Biochemist: Our target is a secretion system C-terminal sorting domain-containing protein from a Flavobacteriaceae bacterium, and the binder is a nanobody.

The target sequence, possibly one domain of the protein: MKHFLVLLFFVVSITIQANSNSFFAFSMSTTNQQDRLEFSIFPNPLKDQRLFIQSAGDQEKHIEIYNVLGEKKYEIITTNESILLGELPSGIYIFKLEQNGMKGLKRLVIP

The starting nanobody: QVQLQESGGGLVQPGGSLRLSCAASGTRISLLELGWYRQAPGKERELVASITFEGDTKYAESVEGRFTISRDNVKNTLYLQMNSLKPEDTAMYYCRDELLGSWGQGTQVTVSS

Co-folded model of the target and the binder:
Amino acid sequence: MKHFLVLLFFVVSITIQANSNSFFAFSMSTTNQQDRLEFSIFPNPLKDQRLFIQSAGDQEKHIEIYNVLGEKKYEIITTNESILLGELPSGIYIFKLEQNGMKGLKRLVIP
Amino acid sequence: QVQLQESGGGLVQPGGSLRLSCAASGTRISLLELGWYRQAPGKERELVASITFEGDTKYAESVEGRFTISRDNVKNTLYLQMNSLKPEDTAMYYCRDELLGSWGQGTQVTVSS
């Protein structure tokens, strides 16, 4: 939304070229922001081996789970709303979700 | 255990520069969300800069344009480059693992003439 508005303003307003160029260059050089994937996982801590993932869509989820050392312990690509984690021992894990080209992390606790 | 150790603090004159380092062990920082915080005497600890695991950065308004957060995944180290330092930047600086919750012990930065 912001980048679209800035681009549209460039096309229409010739009288503010110096400010527009400076604003555009500043935006490109000083911020490296992208929309973050919003999702939740539950129950956390895990209770019955089944972890639910709630995200903004029904598109394919690429799920990776790492231990705290950074070793991958689980991976699945699914459209399901839940996954079974019966093989993971107790501990703290890093849950990574990729969906629709966006990525996110959550702390996962398996008691 | 995730452990974080800050270094690079010191005494510097106004307008000077320092580079803080935060060496991580027991994890890979490429899988973490990371931040630098500071606490001046008598004040609350405040977020200075953050970097996501994908490399997206955010800065407190008071340091934007002067400070740069970065990381080196090979050295497993988070950095804060601090330029154009002001007396108001005087504080204990801490790195934090935002995902797992670990804190470093801090490194002192003092900006005075």

Where is the site?

Structural biologist: It spans target strands carrying Tyr66, Ile92, Ile94, Lys96 and Lys103 through Arg107, plus loops carrying Arg36, Val68, Leu69 and Gly70. Numbering is sequential along each chain, not by an antibody scheme. All the structures and outcomes we discuss are computed, so they are plausible but unconfirmed by measurement.

Biochemist: Take Glu98→Asp in the nanobody's CDR3, where the glutamate has no stable contact with the target. How would you describe the impact on binding?

Structural biologist: Positive, the prediction says, so this mutant becomes the parent for further edits. Asp98 makes no lasting contact either, and binder Glu33 loses its salt bridge to target Arg36. The contacts don't explain the gain.

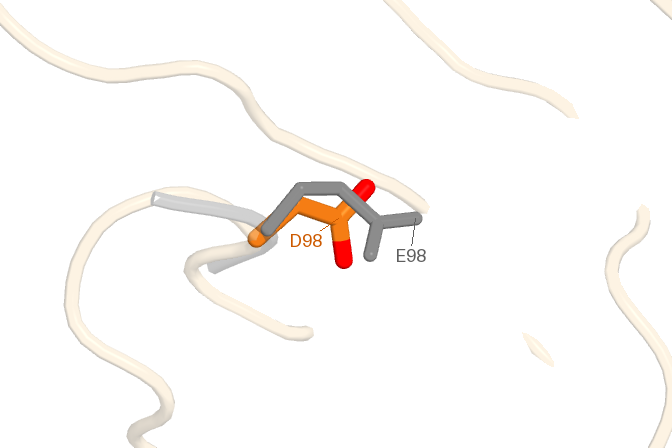
Glu98→Asp, with the old side chain in gray and the new in orange; target residues, blue in close-ups, are too distant to appear here. Each close-up shows one of several predicted models, with close polar atoms joined by dashes; a bond that most other predictions lack is treated as absent in the text.

Biochemist: Binder Lys58 in CDR2 has no regular partner on the target. What verdict would you give Lys58→Asn?

Structural biologist: Neutral; predicted binding is flat, and the parent keeps lysine. Asparagine finds no partner either, which probably explains the indifference.

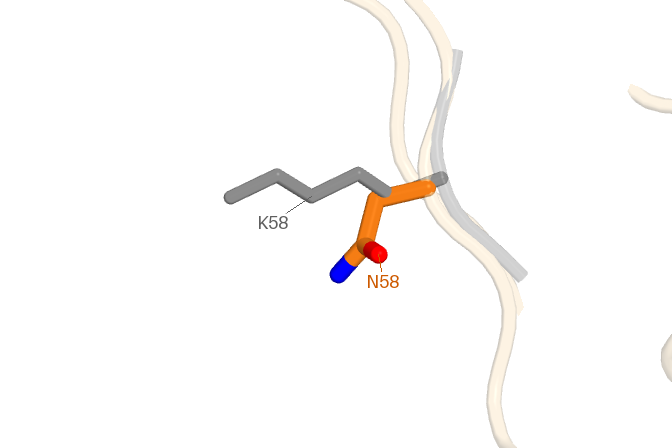
Lys58→Asn, with no target residue near enough to draw.

Biochemist: One mutant combines Leu32→Arg, Asp56→Ser and Asp98→Glu. Leu32 in CDR1 grazes target Ile94 and Leu105, while the aspartates, in CDR2 and CDR3, make no persistent contact. Before I put it on the order sheet, does it hurt binding?

Structural biologist: Yes, predicted binding suffers badly, and the nanobody cannot be placed reliably on the target. Arginine may sit poorly beside those hydrophobic residues, and the helpful edit at 98 is undone, but I can't apportion the blame.

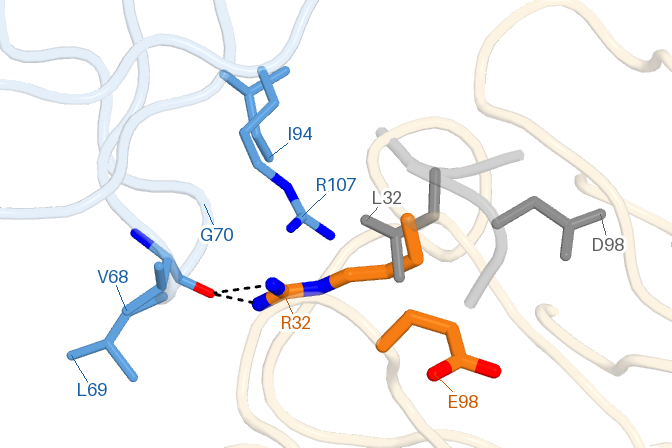
Leu32→Arg and Asp98→Glu, with target Val68, Leu69, Gly70, Ile94 and Arg107.

Biochemist: In CDR1, Arg28 rests against target Gly70. Is Arg28→Thr a help, a hindrance, or neither?

Structural biologist: Neither, really, as modelled, so the parent stands. Thr28 only brushes target Val68, Leu69 and Gly70, and binder Leu100 loses its packing against target Ile94. The long arginine seems dispensable here.

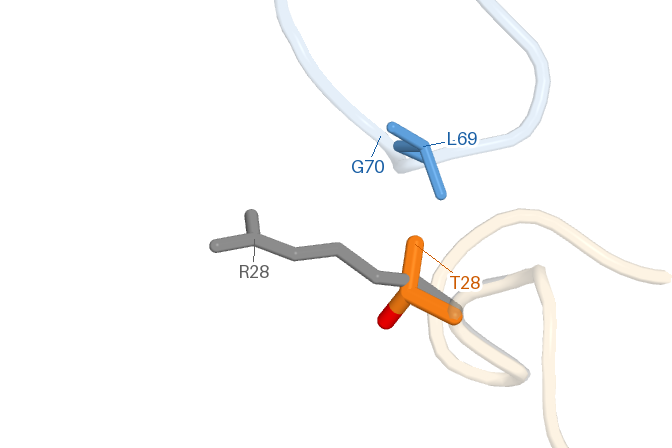
Arg28→Thr beside target Leu69 and Gly70, with the old binder overlaid on the new pose.

Biochemist: Now Leu31→Gly, Phe53→Ile and Leu100→Arg together. Leu31 in CDR1 contacts target Tyr66 and Gly70; Phe53 in CDR2 covers target Lys103, Gly104 and Leu105; Leu100 in CDR3 meets target Val68, Ile94 and Arg107. Suppose I say this impairs recognition. True?

Structural biologist: True, and severely in the prediction, which offers no dependable bound arrangement. Altering three hydrophobic contacts at once probably removes too much packing, though the individual effects are unresolved.

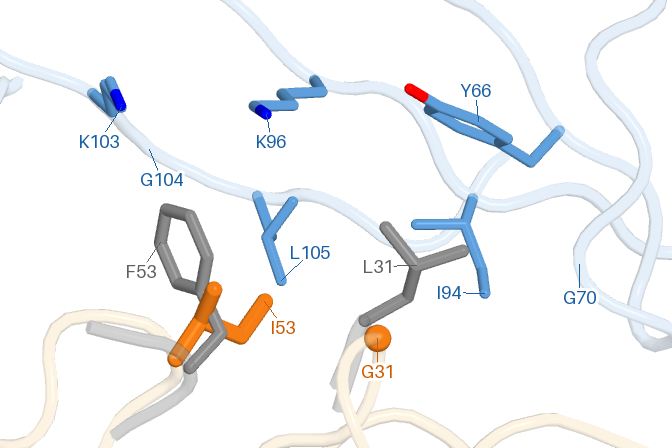
Phe53→Ile and Leu31→Gly, overlaid on the parent's pose, with target residues including Tyr66, Gly70, Lys103 and Leu105.

Biochemist: What impact would Arg28→Thr, Ser30→Arg and Asp56→His have together? Arg28 lies against target Gly70, while Ser30 in CDR1 and Asp56 have no settled contacts.

Structural biologist: Positive, by prediction, and all three enter the parent. Thr28 makes a backbone-to-backbone hydrogen bond with target Val68 and leans on target Leu69. Arg30 hydrogen-bonds to the backbone of target Gly70, and His56 skims target Asp35.

Elsewhere, binder Leu31 trades target Gly70 for Ile94, and binder Phe53 trades target Gly104 for Lys96. Binder Glu33 gains target Leu105, while binder Leu100 loses target Ile94. A better grip on the target loop's backbone may explain the gain. Thr28 alone was neutral, and no single edit can take the credit.

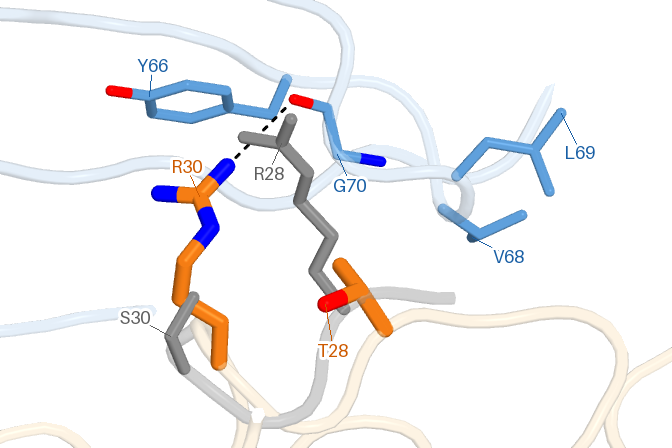
Arg28→Thr and Ser30→Arg, with target Tyr66, Val68, Leu69 and Gly70.

Biochemist: Gly26 in CDR1 lightly touches target Val68 and Leu69. Your verdict on Gly26→Ser?

Structural biologist: Unfavourable; computed binding goes down, so glycine stays. Serine keeps those faint contacts, but the backbone hydrogen bond between binder Thr28 and target Val68 disappears. Glycine may permit a loop shape that lines up that bond.

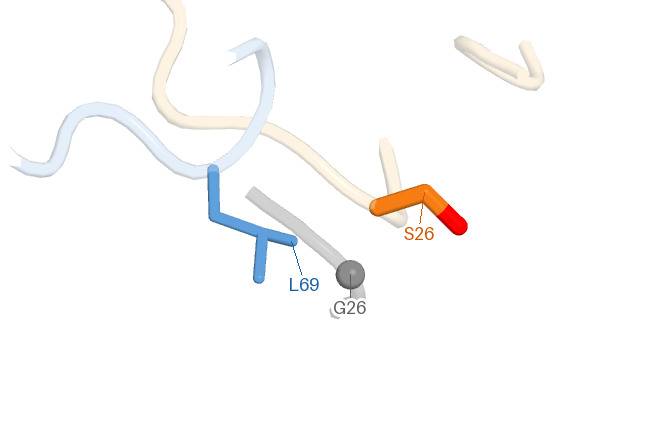
Gly26→Ser, with target Leu69.

Biochemist: Binder Leu32 is just within reach of target Ile94 and Leu105. Before I order Leu32→Ala, does it hurt binding?

Structural biologist: No, it is actually expected to help, and Ala32 joins the parent. Alanine only grazes target Leu105, but new packing appears elsewhere: binder Thr27 against target Val68, binder Phe53 against target Gly104, and binder Leu99 against target Arg107. A smaller side chain may let all three loops settle closer.

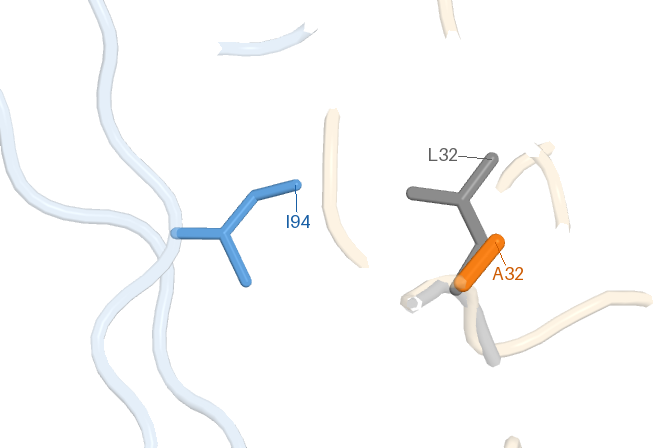
Leu32→Ala, with target Ile94.

Biochemist: Binder Phe53 now lies across target Lys96, Lys103, Gly104 and Leu105. Would Phe53→Ser be a help, a hindrance, or neither?

Structural biologist: A hindrance, according to the prediction. Serine retains only a glancing contact with target Leu105. Binder Glu54 gains a salt bridge to target Lys103, but that apparently cannot replace a broad ring lying against leucine and the hydrocarbon stems of the lysines.

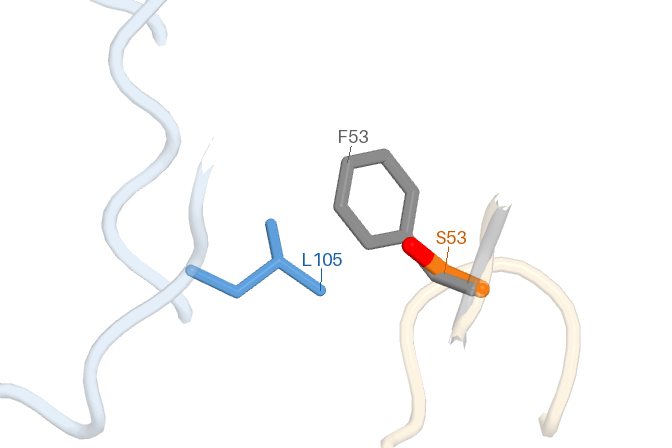
Phe53→Ser beside target Leu105, with the old binder overlaid on the new pose.

Biochemist: Consider Thr28→Gly, Phe53→Leu and Leu99→Phe. Thr28 holds target Val68 and Leu69, Phe53 covers the patch just described, and Leu99 in CDR3 nestles against target Ile94, Leu105, Lys106 and Arg107. True or false: this mutant impairs recognition?

Structural biologist: True; modelled recognition is far worse, with no trustworthy placement. Glycine could loosen CDR1, leucine could cover less than the ring, and phenylalanine could crowd the target strands. This mutant cannot separate those possibilities.

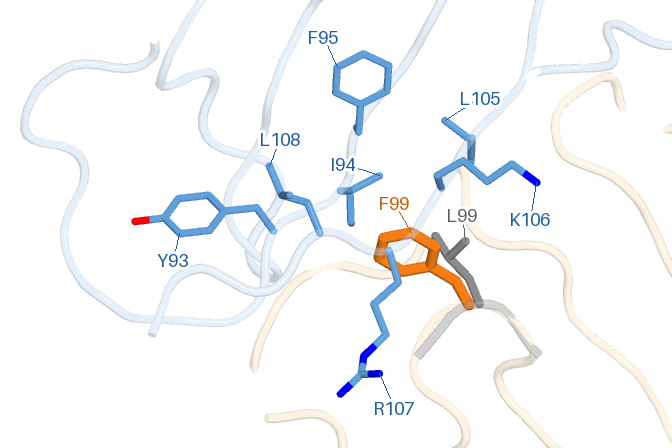
Leu99→Phe, overlaid on the parent's pose, with target residues including Ile94, Leu105, Lys106 and Arg107.

Biochemist: Thr27 in CDR1 sits against target Val68 and hydrogen-bonds to its backbone. How would you describe the impact of Thr27→Phe?

Structural biologist: Negligible for predicted binding, so threonine stays. Phenylalanine still contacts target Val68 but gives up the hydrogen bond. Either that bond adds little or nonpolar packing makes up for it.

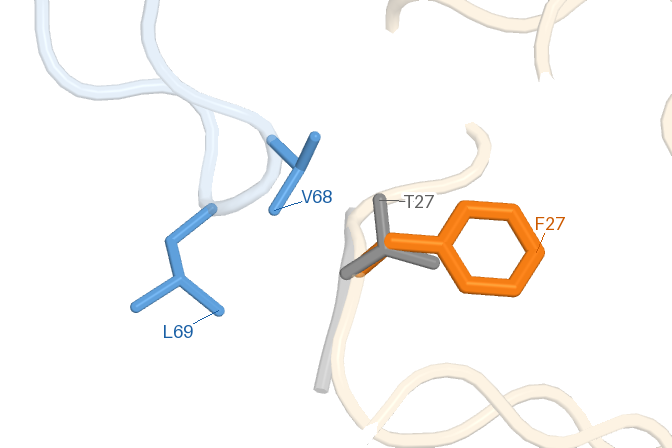
Thr27→Phe, with target Val68 and Leu69.

Biochemist: What verdict would you give Phe53→Ile alone, replacing the ring over target Lys96, Lys103, Gly104 and Leu105?

Structural biologist: Strongly unfavourable; predicted binding drops steeply. Of that patch, isoleucine holds only Leu105. Binder His56 gains packing against target Asp35, while binder Thr27 loses its packing against target Val68. Hydrophobicity alone seems insufficient, so the ring's flat shape and reach probably matter. Serine may have cost less because of the salt bridge that accompanied it.

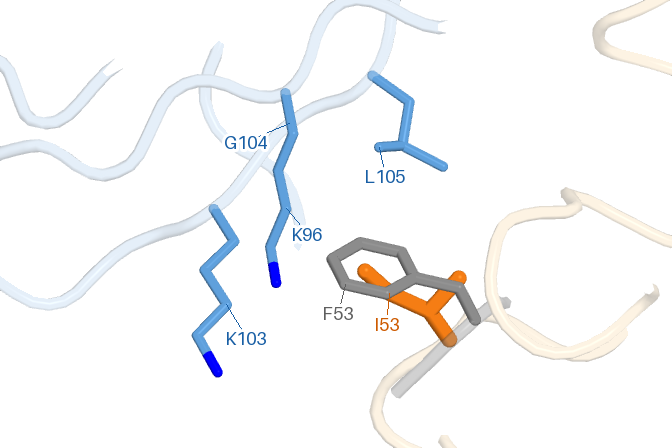
Phe53→Ile, with target Lys96, Lys103, Gly104 and Leu105.

Biochemist: Here are Leu31→Ser, Phe53→Val and Leu100→Tyr together. In this parent, Leu31 meets target Tyr66 and Ile94, Phe53 covers its usual patch, and Leu100 meets target Val68 and Arg107. Before this goes on the order sheet, does binding suffer?

Structural biologist: Yes, a large loss is predicted, and no convincing complex emerges. Losing the ring fits the other results at 53. Serine may also shed hydrophobic packing and tyrosine may be too bulky, but none of these edits is isolated.

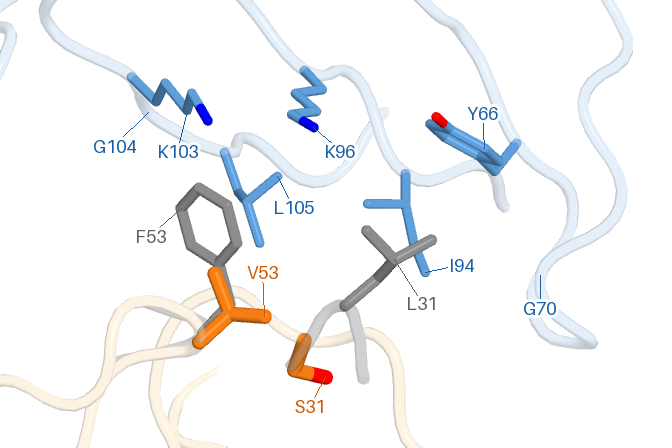
Phe53→Val and Leu31→Ser, overlaid on the parent's pose, with target residues including Tyr66, Ile94, Lys96 and Leu105.

Biochemist: Binder Thr28 pairs with the backbone of target Val68 and touches target Leu69. Could you call Thr28→Arg a help, a hindrance, or neither?

Structural biologist: A major hindrance, as computed. Arginine merely skims target Val68, Leu69 and Gly70, without the backbone bond, and binder Thr27 loses its packing against target Val68. The opposite swap was neutral before binder Arg30, Ala32 and His56 arrived, so the preference seems to depend on context. Perhaps the loop as now seated no longer accommodates arginine there.

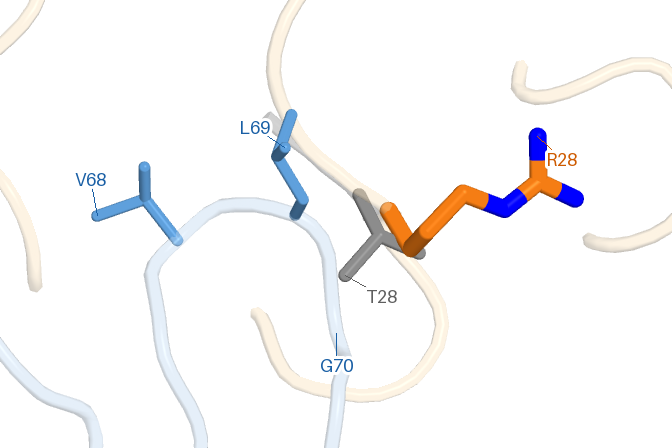
Thr28→Arg, with target Val68, Leu69 and Gly70.

Biochemist: Binder Leu99 contacts target Ile94, Leu105, Lys106 and Arg107. Is it true that Leu99→Gln would impair recognition?

Structural biologist: True; predicted recognition falls sharply, and the binding geometry becomes uncertain. Glutamine is roughly leucine's size but polar, so the likely problem is burying an amide against a nonpolar surface.

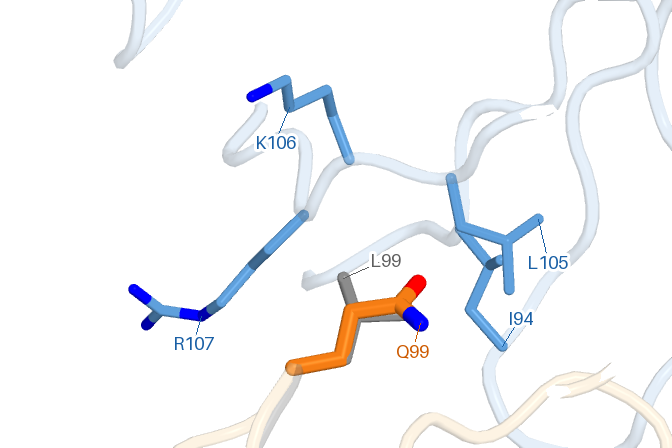
Leu99→Gln, overlaid on the parent's pose, with target Ile94, Leu105, Lys106 and Arg107.

Biochemist: What about Thr28→Lys, Glu54→Phe and Leu99→Phe? Thr28 holds target Val68 and Leu69, Glu54 in CDR2 leans on target Lys103, and Leu99 has those same strand contacts. What is the combined impact?

Structural biologist: Very negative, by prediction, with no reliable structure to read contacts from. Lysine might share arginine's difficulty at 28. Both mutants containing Phe99 fare badly, but each carries other edits, so its role is unsettled.

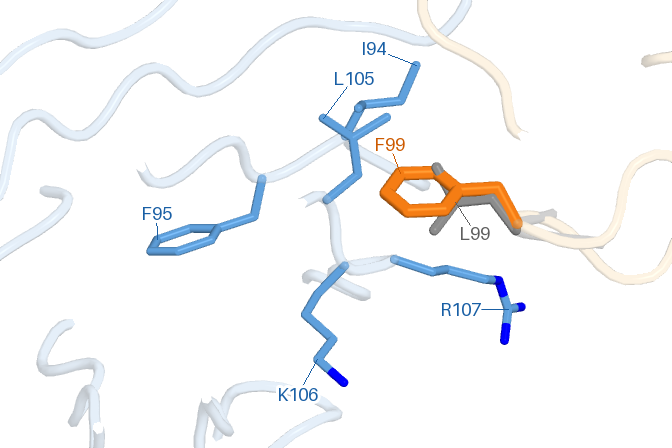
Leu99→Phe, overlaid on the parent's pose, with target Ile94, Phe95, Leu105, Lys106 and Arg107.

Biochemist: Binder Thr27 has its packing and hydrogen bond with target Val68. Your verdict on Thr27→Val?

Structural biologist: Neutral; expected binding is level, and the parent is unchanged. Valine, with a methyl in place of the hydroxyl, keeps the packing and loses the bond, while binder Thr28 gains contact with target Gly70. As with phenylalanine, nonpolar contact appears sufficient.

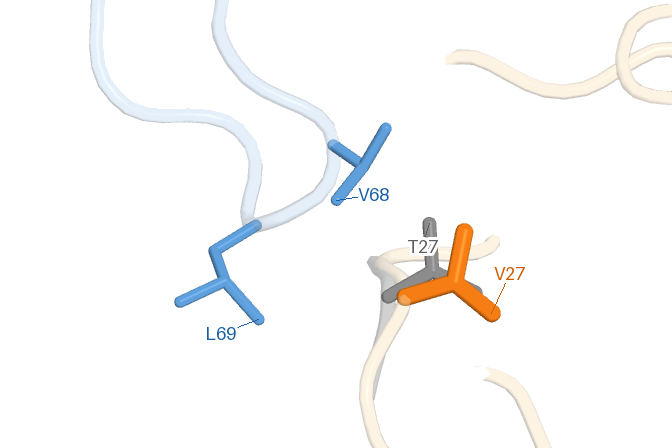
Thr27→Val, with target Val68 and Leu69.

Biochemist: Which design comes out best overall?

Structural biologist: The one carrying Arg28→Thr, Ser30→Arg, Leu32→Ala, Asp56→His and Glu98→Asp. It is predicted to bind far better than the start, and its interface is modelled with confidence.

Its sequence: QVQLQESGGGLVQPGGSLRLSCAASGTTIRLAELGWYRQAPGKERELVASITFEGHTKYAESVEGRFTISRDNVKNTLYLQMNSLKPEDTAMYYCRDDLLGSWGQGTQVTVSS

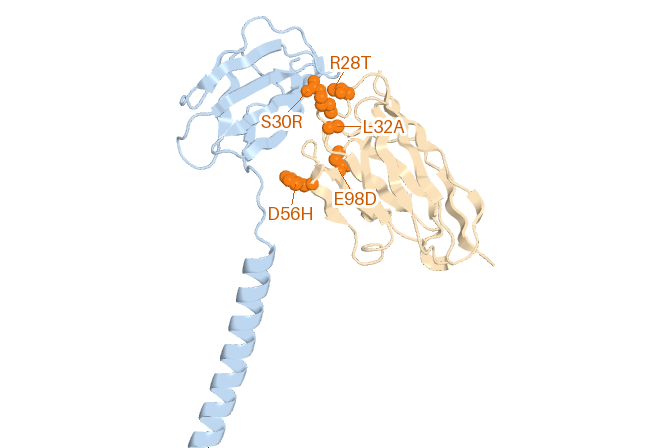
The whole final complex, with the target in pale blue, the binder in pale orange and side chains that differ from the start as orange spheres.

Biochemist: So what does this target want from a binder?

Structural biologist: The predictions favour hydrophobic cover over its strands. The clearest cases are binder Phe53, a flat ring across target Lys96 and Lys103 through Leu105, and binder Leu99, against target Ile94 and Leu105 through Arg107. Binder Leu31 and Leu100 extend that cover, though they were changed only in combinations.

They also favour hydrogen bonds to the target loop's backbone, from binder Thr28 to target Val68 and binder Arg30 to target Gly70. Behind the binder's contacts, they prefer glycine at 26, a small alanine at 32 and, for unclear reasons, aspartate at 98. Binder position 27 accepts threonine, valine or phenylalanine. Binder Lys58 ends up near the like charge of target Arg36, although replacing it in an earlier parent made little difference.

In this binder, the predictions argue against serine at 26, arginine at 28, serine or isoleucine in place of the ring at 53, and a polar residue such as glutamine at 99.